Nanobody design against a nuclear transport factor 2 family protein

The target was a nuclear transport factor 2 family protein from Sphingomonadaceae, or possibly one domain of it.

Target sequence: MSEDHILDRFFNSMQGCRTDIVRECLTEDAIVWHSFDRVAMTPDDVVKSWEAIAARYTETSVTDIRRQTTPTGFVQQHLFVVRAGDGPRKAWPVCVVVQIADGRIARLDEYIDLSGGFEPAEGDLVTPGL

The site combined helical residues (Asp45, Lys48, Ser49, Ala52, Ile53, Arg56), strand residues (Phe80, Lys90, Trp92) and loop residues (Ser35 to Val39, Met41, Tyr57, Leu114, Ser115). The binder was a 124-residue nanobody with three binding loops, CDR1 to CDR3, numbered sequentially along the chain.

Starting binder: QVQLQESGGGLVQAGGSLRLSCTVSGRLPYNFVMGWFRQAAGKGREFVAAMYWRSGRAYHTDSVKGRFTISKDSAKNTMYLQMNSLKPEDTAVYYCAHRFPLGDPANDEDYDNWGQGTQVTVSS

This is the structural model for those sequences.
Amino acid sequence: MSEDHILDRFFNSMQGCRTDIVRECLTEDAIVWHSFDRVAMTPDDVVKSWEAIAARYTETSVTDIRRQTTPTGFVQQHLFVVRAGDGPRKAWPVCVVVQIADGRIARLDEYIDLSGGFEPAEGDLVTPGL
Amino acid sequence: QVQLQESGGGLVQAGGSLRLSCTVSGRLPYNFVMGWFRQAAGKGREFVAAMYWRSGRAYHTDSVKGRFTISKDSAKNTMYLQMNSLKPEDTAVYYCAHRFPLGDPANDEDYDNWGQGTQVTVSS
């Protein structure tokens, strides 16, 4: 299930800043949008954002994945987990609404609960049913 | 690395206004948050306002809402804090700060870079 799904391939590419994979997962005119800043990001903007994430965090992951198919794509809930060096991990609850065109992400709207950030326990780092 | 410099502090009578500036230089990431914090003598540092740089989305602590306004001039890489209706309780050193956008904008522990501070003194 992991790298076979387009969303797993997309989010897992943050670890190690795999920008070639980012571009493969997005349509040429894709939009990625976040609730906290409300900026419509192009694929080039997404690459820059992931370079910034990789410069700040040594570990990134998406855990506790719950995914539902919609007529045009997916809705996925997960925890976005980060760590800088040997510091404590931090996690945020996230919901993404995703539109698929030609097997690629055409639109991804991310709703992240920035006020709900927490230090995850080991149980939070294990994706149930995977 | 991001470098920050505040200016515009000074002495003002209660009811008066000041505008603080924070010039941002160095290597700027694509997305970031800029914040204003203040520290009164003998007190802990407290959150005043923050702004997501690209969108301009702003937050203000309740005690300054309606009186203080955070803004920017992107061409000058400068953030502002317009302070109106100043009270003696607003007397503090005001700091600008920079952080990555993930996390609570009001949490000072998440800010990576800080200016040197500018003194604001409000006389009664």
């Amino acid at each position: 299930m992991s790298e076979d799904h387009i969303l797993d391939r997309f989010f897992n590419s943050m670890q190690g800043c795999r920008t070639d994979i980012v571009r493969e997962c997005l349509t040429e005119d894709a939009i990625v949008w976040h609730s906290f800043d409300r900026v419509a990001m192009t694929p080039d903007d997404v690459v820059k954002s992931w370079e910034a994430i990789a410069a700040r965090y040594t570990e990134t992951s998406v855990t506790d994945i719950r995914r539902q198919t919609t007529p045009t794509g997916f809705v996925q809930q997960h925890l976005f987990v980060v760590r800088a060096g040997d510091g404590p991990r931090k996690a945020w609850p996230v919901c993404v609404v995703v539109q698929i065109a030609d097997g690629r992400i055409a639109r991804l709207d991310e709703y992240i609960d920035l006020s709900g950030g927490f230090e995850p326990a080991e149980g939070d780092l294990v994706t149930p049913g995977l | 690395q991001v470098q920050l410099q505040e200016s515009g502090g000074g002495l003002v009578q209660a009811g008066g206004s000041l505008r603080l500036s924070c010039t941002v230089s160095g290597r700027l990431p694509y997305n970031f948050v800029m914040g204003w914090f203040r520290q009164a003598a003998g007190k802990g540092r407290e959150f005043v306002a923050a702004m997501y740089w690209r969108s301009g989305r702003a937050y203000h602590t309740d005690s300054v809402k309606g009186r203080f306004t955070i803004s920017k001039d992107s061409a000058k890489n400068t953030m502002y804090l317009q302070m109106n209706s100043l009270k003696p309780e607003d007397t503090a050193v005001y700091y600008c700060a920079h952080r990555f956008p993930l996390g609570d904008p009001a949490n000072d522990e998440d800010y990576d870079n800080w200016g040197q501070g500018t003194q604001v003194t409000v006389s009664s």

Nothing was measured: every structure and every effect on binding was a prediction. All changes were made in the binder, and each trial was compared with the parent sequence, meaning the best design up to that point.

Trial 1. In p.Tyr30Trp + p.Arg57Ile, the original CDR1 tyrosine had hydrogen-bonded to target Asp45 and rested against it and Lys48. The CDR2 arginine had hydrogen-bonded to the backbone of target Ser35 and Phe36, close to the like-charged Arg38. Predicted binding rose, and both changes were kept. Trp30 preserved the tyrosine's contacts and added target Val39 and Met41, while Ile57 lay against target Asp37 and Arg38. Broader hydrophobic contact, relief of charge repulsion, or both may have helped.

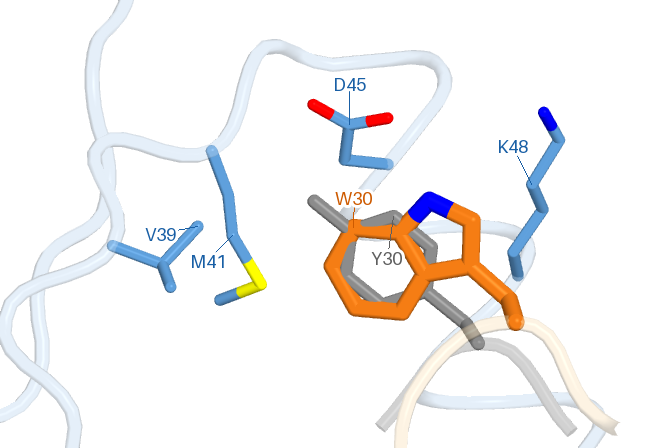
The p.Tyr30Trp change, with the old side chain in gray, the new one in orange, and target Val39, Met41, Asp45 and Lys48 in blue. The close-ups each come from a single predicted structure, whose polar contacts are dashed; only those that persist from model to model count as bonds in the text.

Trial 2. The change p.Leu102Val shortened a CDR3 side chain that had packed against target Phe80 and Trp92. It was predicted to leave a poorer binder than the parent sequence and was discarded. The variant could not be placed reliably on the target, so its contacts were unknown. Valine, shorter and branched next to the backbone, may have fallen short of the aromatic rings.

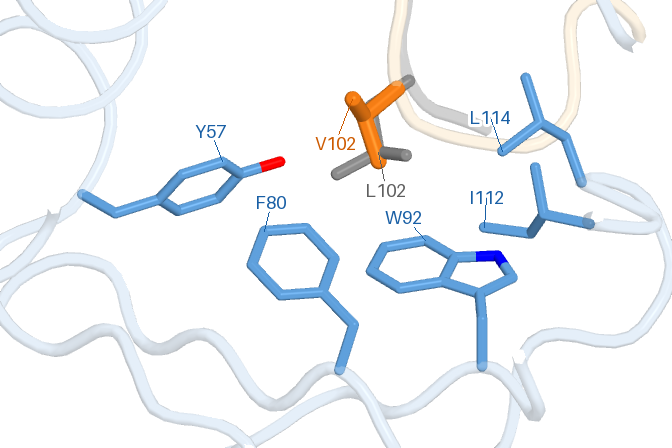
The p.Leu102Val change with target Tyr57, Phe80, Trp92, Ile112 and Leu114.

Trial 3. In p.Tyr52Asp + p.Asp112Val, the CDR2 tyrosine had lain against target Phe36 and Asp37, and the CDR3 aspartate had formed a salt bridge with target Arg56. The variant was predicted to bind far worse and was dropped. No dependable structure emerged. Placing an acid near target Asp37 and removing the partner of Arg56 were both plausible causes.

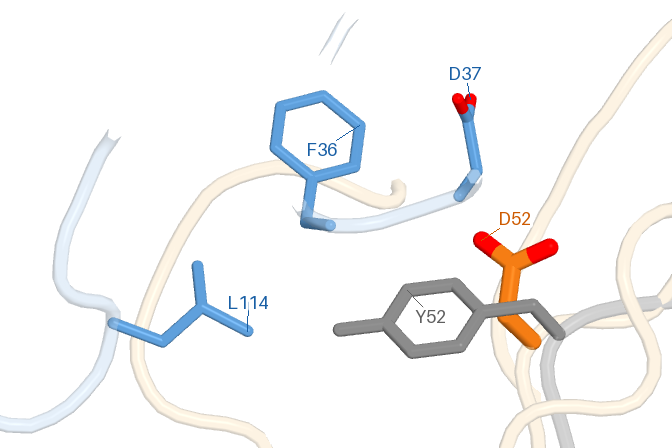
The p.Tyr52Asp change with target Phe36, Asp37 and Leu114.

Trial 4. The pair p.Asp104Ser + p.Asp112Tyr replaced two CDR3 acids, the first in contact with target Ser115 and the second paired with target Arg56. When it was modeled, the complex was greatly destabilized, and the parent sequence stood. The binding geometry was uncertain. Tyrosine could not supply a countercharge for Arg56, though the change at 104 may also have mattered.

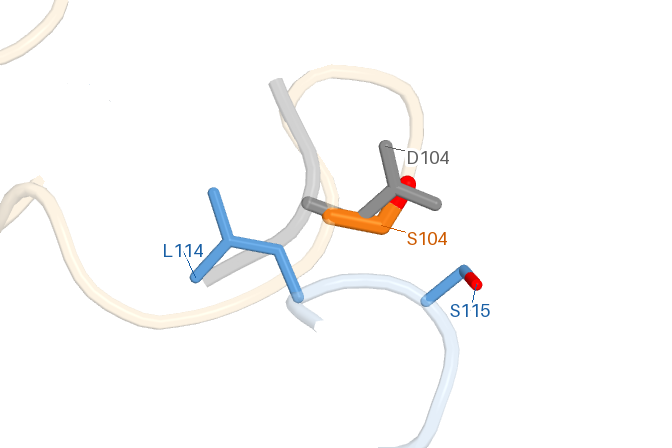
The p.Asp104Ser change with target Leu114 and Ser115.

Trial 5. The change p.Phe100Gln removed a CDR3 ring that had sat against target Ala52, Ile53, Arg56 and Tyr57. The binder's predicted hold became far looser, and phenylalanine stayed. No convincing arrangement of the complex was found. A flexible, polar amide was probably a poor substitute for a broad nonpolar ring on this largely hydrophobic patch.

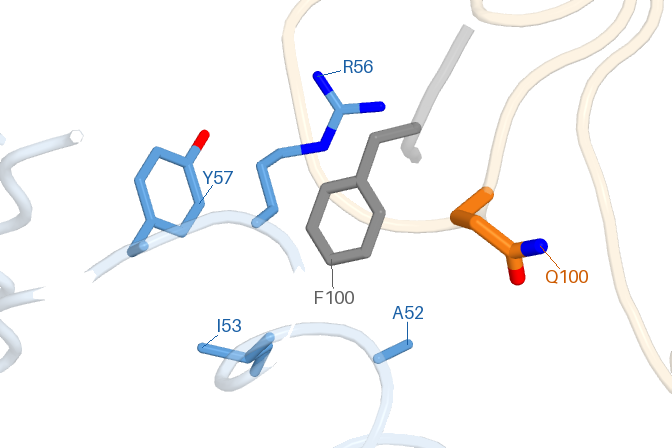
The p.Phe100Gln change with target Ala52, Ile53, Arg56 and Tyr57.

Trial 6. In p.Pro101Met, the original CDR3 proline had only grazed target Phe36 and Leu114. Predicted affinity went up, and the change entered the parent sequence. Met101 reached target Ser49 and Ile53, and the neighboring binder Leu102 gained contact with target Phe36. The long, flexible side chain probably filled space along the helix, and losing proline may have let the loop settle.

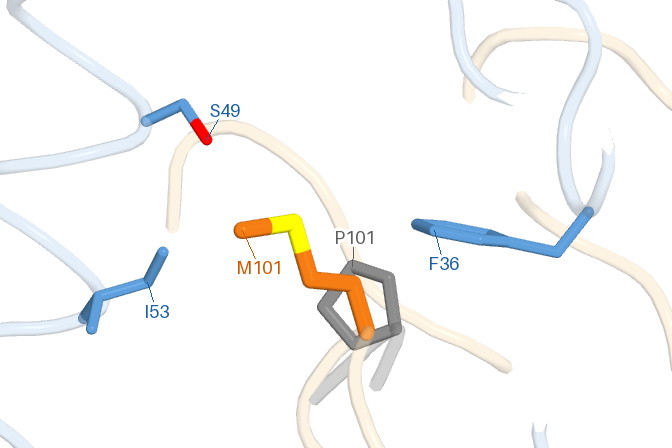
The p.Pro101Met change with target Phe36, Ser49 and Ile53.

Trial 7. The change p.Gly103Leu added a side chain where CDR3 had just brushed target Trp92 and Leu114. Predicted binding fell, so glycine was retained. Leu103 did pack against target Trp92, but binder Met101 lost target Ile53. The added bulk, or the loss of glycine's backbone freedom, may have shifted the loop.

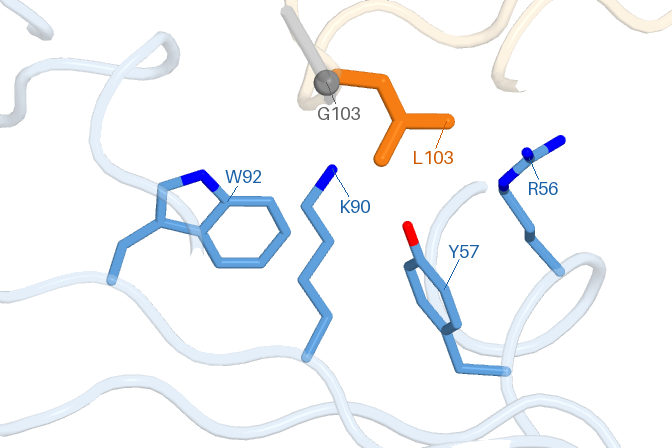
The p.Gly103Leu change with target Arg56, Tyr57, Lys90 and Trp92.

Trial 8. The change p.Asp110Tyr replaced the CDR3 acid that had formed a salt bridge with target Lys90. It was predicted to leave a poorer binder and was set aside. Tyr110 still leaned on the lysine, but without charge pairing, and binder Trp30 lost target Val39. Packing apparently did not make up for the salt bridge.

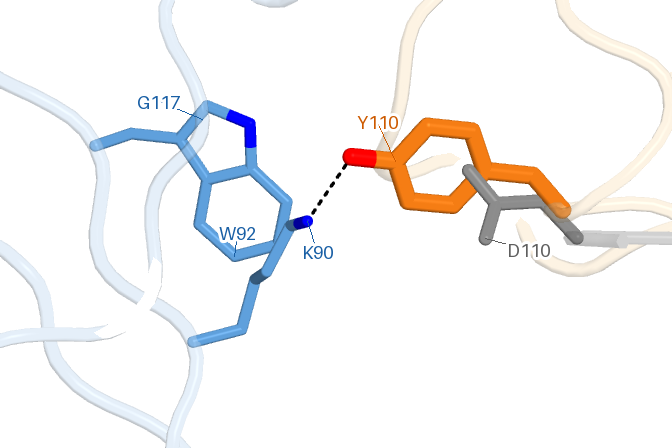
The p.Asp110Tyr change with target Lys90, Trp92 and Gly117.

Trial 9. In p.Ser55Gly, the CDR2 serine had hydrogen-bonded to the backbone of target Asp37. The variant was predicted to bind far better and became the parent sequence. Gly55 made only glancing contact with target Asp37 and Val39, so the contacts did not explain the gain. Glycine may have eased crowding or allowed a backbone turn that was strained with serine.

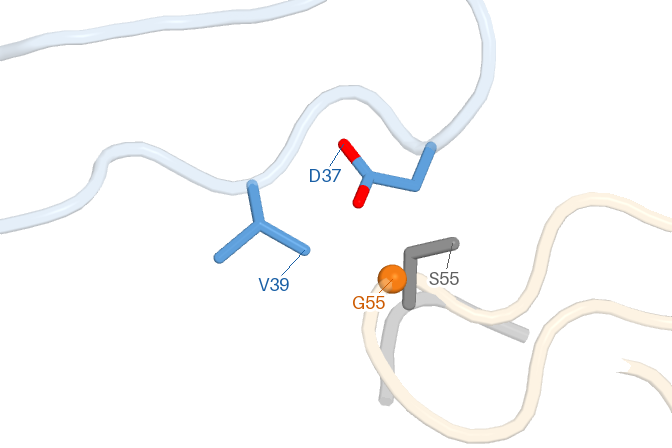
The p.Ser55Gly change with target Asp37 and Val39.

Trial 10. The pair p.Gly55Asp + p.Ile57Val altered that glycine, lightly touching target Asp37 and Val39, and the isoleucine lying against target Asp37 and Arg38. The modeled complex was greatly destabilized, and neither change was kept. Asp55 packed against target Val39, Val57 held the isoleucine's partners, and binder Tyr59 gained a hydrogen bond to the backbone of target Phe36. Lost flexibility or repulsion from target Asp37 could have been responsible, although the smaller valine was not tested separately.

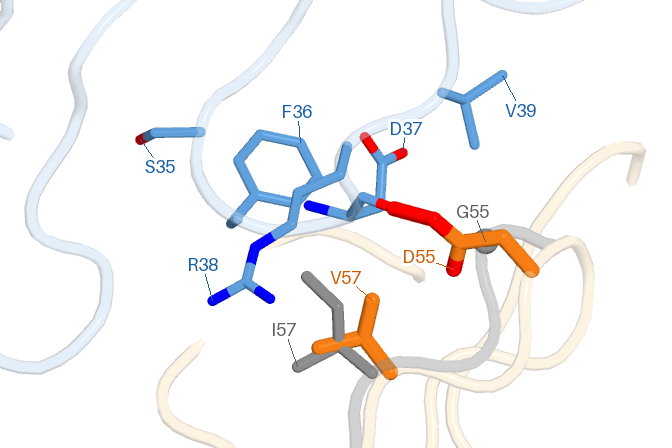
The p.Gly55Asp + p.Ile57Val changes with target Ser35, Phe36, Asp37, Arg38 and Val39.

Trial 11. In p.Tyr52Leu + p.Gly103Trp + p.Asp104Arg, the tyrosine had rested on target Phe36 and Asp37, the glycine had skimmed target Trp92 and Leu114, and the aspartate had touched target Ser115. The predicted hold was far looser, and all three were discarded. The complex could not be modeled with confidence. A lost ring, added bulk and a reversed charge were all possible causes.

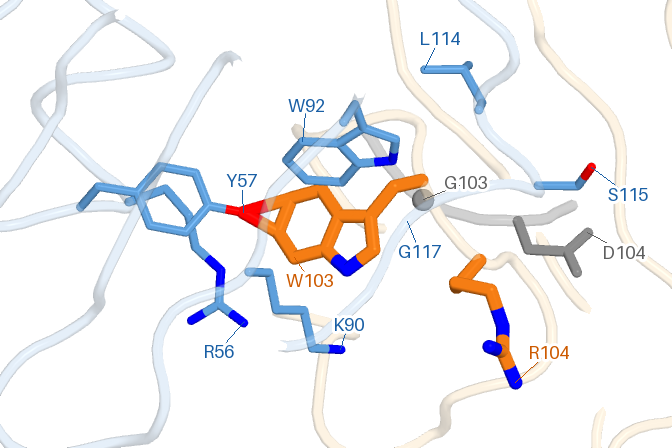
The p.Gly103Trp + p.Asp104Arg changes with target Arg56, Tyr57, Lys90, Trp92, Leu114 and Ser115.

Trial 12. The pair p.Phe100Leu + p.Gly103Val replaced the ring on target Ala52, Ile53, Arg56 and Tyr57, and the glycine near target Trp92 and Leu114. Predicted affinity dropped sharply, and the parent sequence stood. Leu100 found no stable contact, while Val103 met target Tyr57 and Trp92. Binder Leu102 lost target Phe36 and Trp92, and new salt bridges joined binder Asp104 to target Lys90 and binder Asp110 to target Arg56. CDR3 appeared to have shifted, and the new pairings evidently did not compensate.

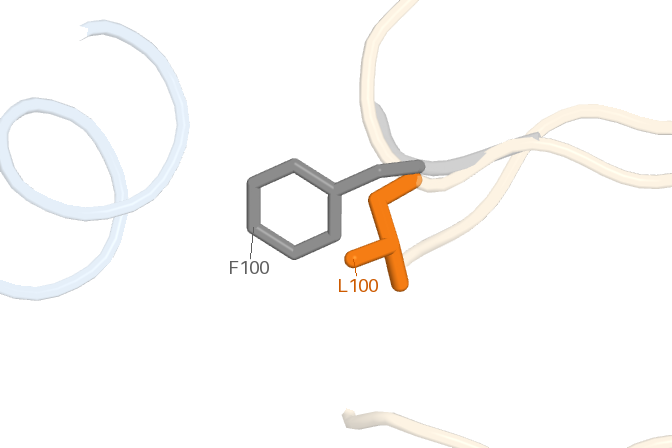
The p.Phe100Leu change, with the old binder laid onto the new pose and no target residue close enough to be drawn.

Trial 13. The change p.Gly55Tyr put a large ring where glycine had lightly touched target Asp37 and Val39. Predicted binding fell steeply, and glycine stayed. Tyr55 packed against target Val39 and hydrogen-bonded to Asp45, and binder Tyr59 bonded to the backbone of target Phe36. However, binder Trp30 lost target Val39 and Met41, and binder Asn31 lost its hydrogen bond to target Asp37. The tyrosine seemed to compete with CDR1 for the same surface.

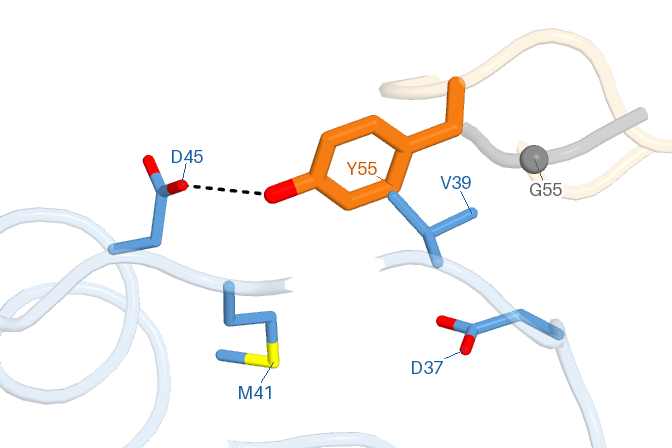
The p.Gly55Tyr change with target Asp37, Val39, Met41 and Asp45.

Trial 14. In p.Tyr59Ile + p.Asp110Trp + p.Asp112Gln, the CDR2 tyrosine had grazed target Phe36, and the two acids had paired with target Lys90 and Arg56, respectively. The combination was predicted to leave a far poorer binder and was dropped. Ile59 made no lasting contact, Trp110 lay against target Lys90 and Trp92, and Gln112 scarcely reached target Arg56. Losing both salt bridges was a likely cause, though binder Trp30 and Leu102 also lost some packing.

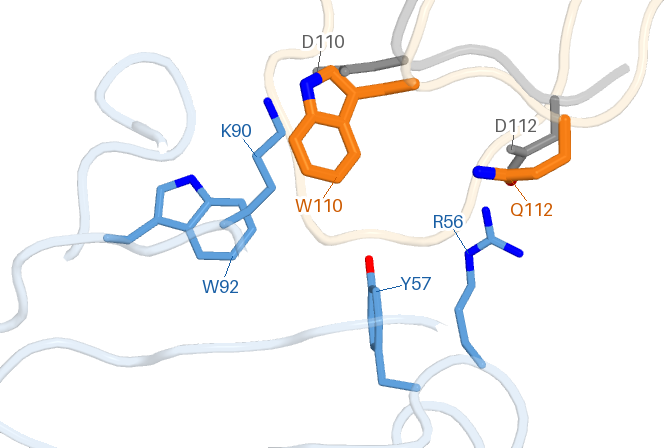
The p.Asp110Trp + p.Asp112Gln changes with target Arg56, Tyr57, Lys90 and Trp92.

Trial 15. In p.Trp30Tyr + p.Phe100Val, the tryptophan had covered target Val39, Met41, Asp45, Lys48 and Ser49, and the phenylalanine had covered target Ala52, Ile53, Arg56 and Tyr57. The variant was predicted to bind far worse and was not kept. Tyr30 retained only target Asp45 and Lys48, Val100 retained only target Arg56, and binder Asn31 lost its bond to target Asp37. Both smaller side chains left nonpolar surface uncovered, and either could have contributed.

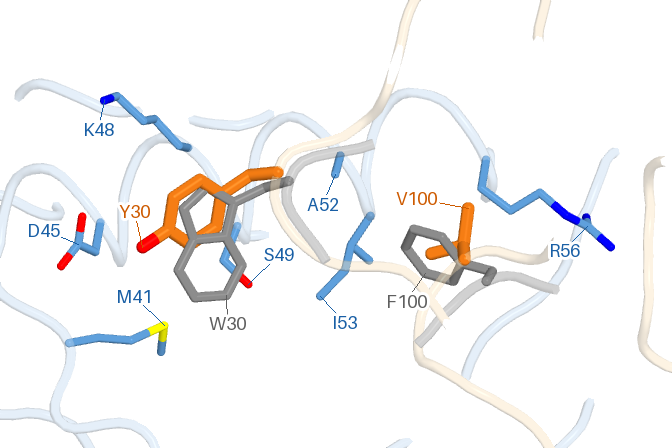
The p.Trp30Tyr + p.Phe100Val changes with target Met41, Asp45, Lys48, Ser49, Ala52, Ile53 and Arg56.

Trial 16. In p.Arg54Ile + p.Leu102Met + p.Asp112Gly, the CDR2 arginine had brushed target Asp37 and Val39, the leucine had nestled among target Phe36, Phe80, Trp92 and Leu114, and the aspartate had paired with target Arg56. The modeled complex was greatly destabilized, and the parent sequence remained. Ile54 packed against target Val39 and Met102 kept the leucine's partners, but Gly112 had no persistent contact. The missing salt bridge was the most visible loss, though it was not isolated.

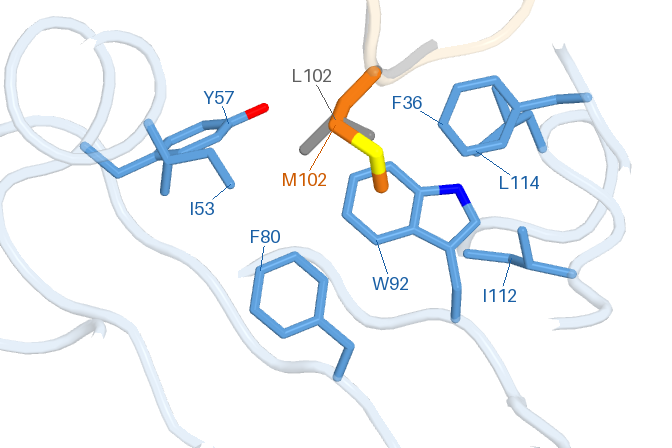
The p.Leu102Met change with target Phe36, Ile53, Tyr57, Phe80, Trp92 and Leu114.

Trial 17. In p.Pro29Asp + p.Ala58Thr + p.Arg99Ala, the CDR1 proline had just touched target Ala52, while the CDR2 alanine and CDR3 arginine had made no regular target contact. The predicted hold became tighter, and all three were kept. Asp29 packed against target Ala52, and positions 58 and 99 still did not engage the target. Binder Trp30 regained its hydrogen bond to target Asp45 and lost target Ser49. A small adjustment of the loops may have helped, but the contacts did not single out a cause.

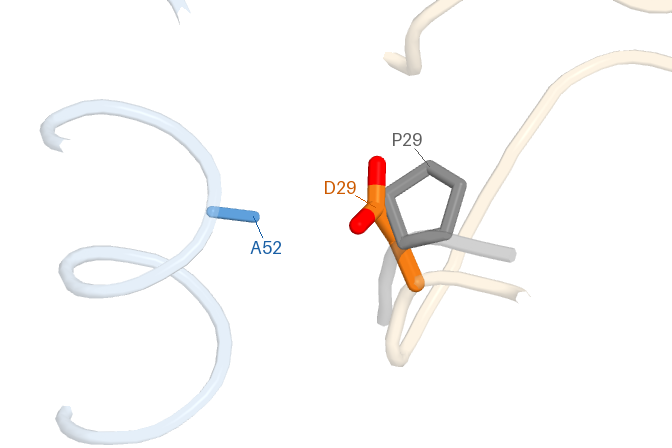
The p.Pro29Asp change with target Ala52.

The best design was the product of trial 17, carrying p.Pro29Asp + p.Tyr30Trp + p.Ser55Gly + p.Arg57Ile + p.Ala58Thr + p.Arg99Ala + p.Pro101Met. It was predicted to bind far better than the starting nanobody, and its interface was modeled with confidence.

Final binder: QVQLQESGGGLVQAGGSLRLSCTVSGRLDWNFVMGWFRQAAGKGREFVAAMYWRGGITYHTDSVKGRFTISKDSAKNTMYLQMNSLKPEDTAVYYCAHAFMLGDPANDEDYDNWGQGTQVTVSS

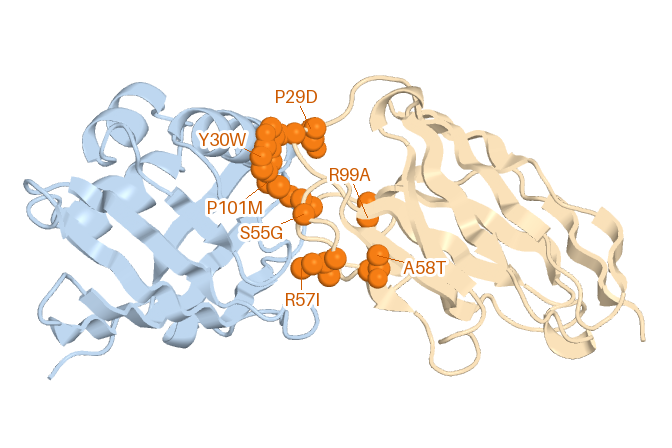
The whole final complex, with the target in pale blue, the binder in pale orange, and side chains that differ from the start as orange spheres.

For this target, the predictions favored a hydrophobic run in CDR3: an aromatic Phe100 over target Ala52, Ile53, Arg56 and Tyr57, a long Met101 against target Ser49 and Ile53, and a leucine at 102 reaching target Phe36 and Trp92. They also favored acids at binder 110 and 112, facing target Lys90 and Arg56, although 112 was only ever changed alongside other positions.

In CDR1 and CDR2, the favored design had a broad Trp30 spanning target Val39, Met41, Asp45 and Lys48, and an uncharged Ile57 beside target Arg38, two changes whose benefit was shown only jointly. Binder Asn31 hydrogen-bonded to target Asp37, and binder Tyr52 covered target Phe36 and Asp37. Glycine was preferred at binder 55 and 103. The predictions argued against adding side chains at those two positions, shrinking the residues at 100 or 102, and trading a salt bridge for aromatic packing.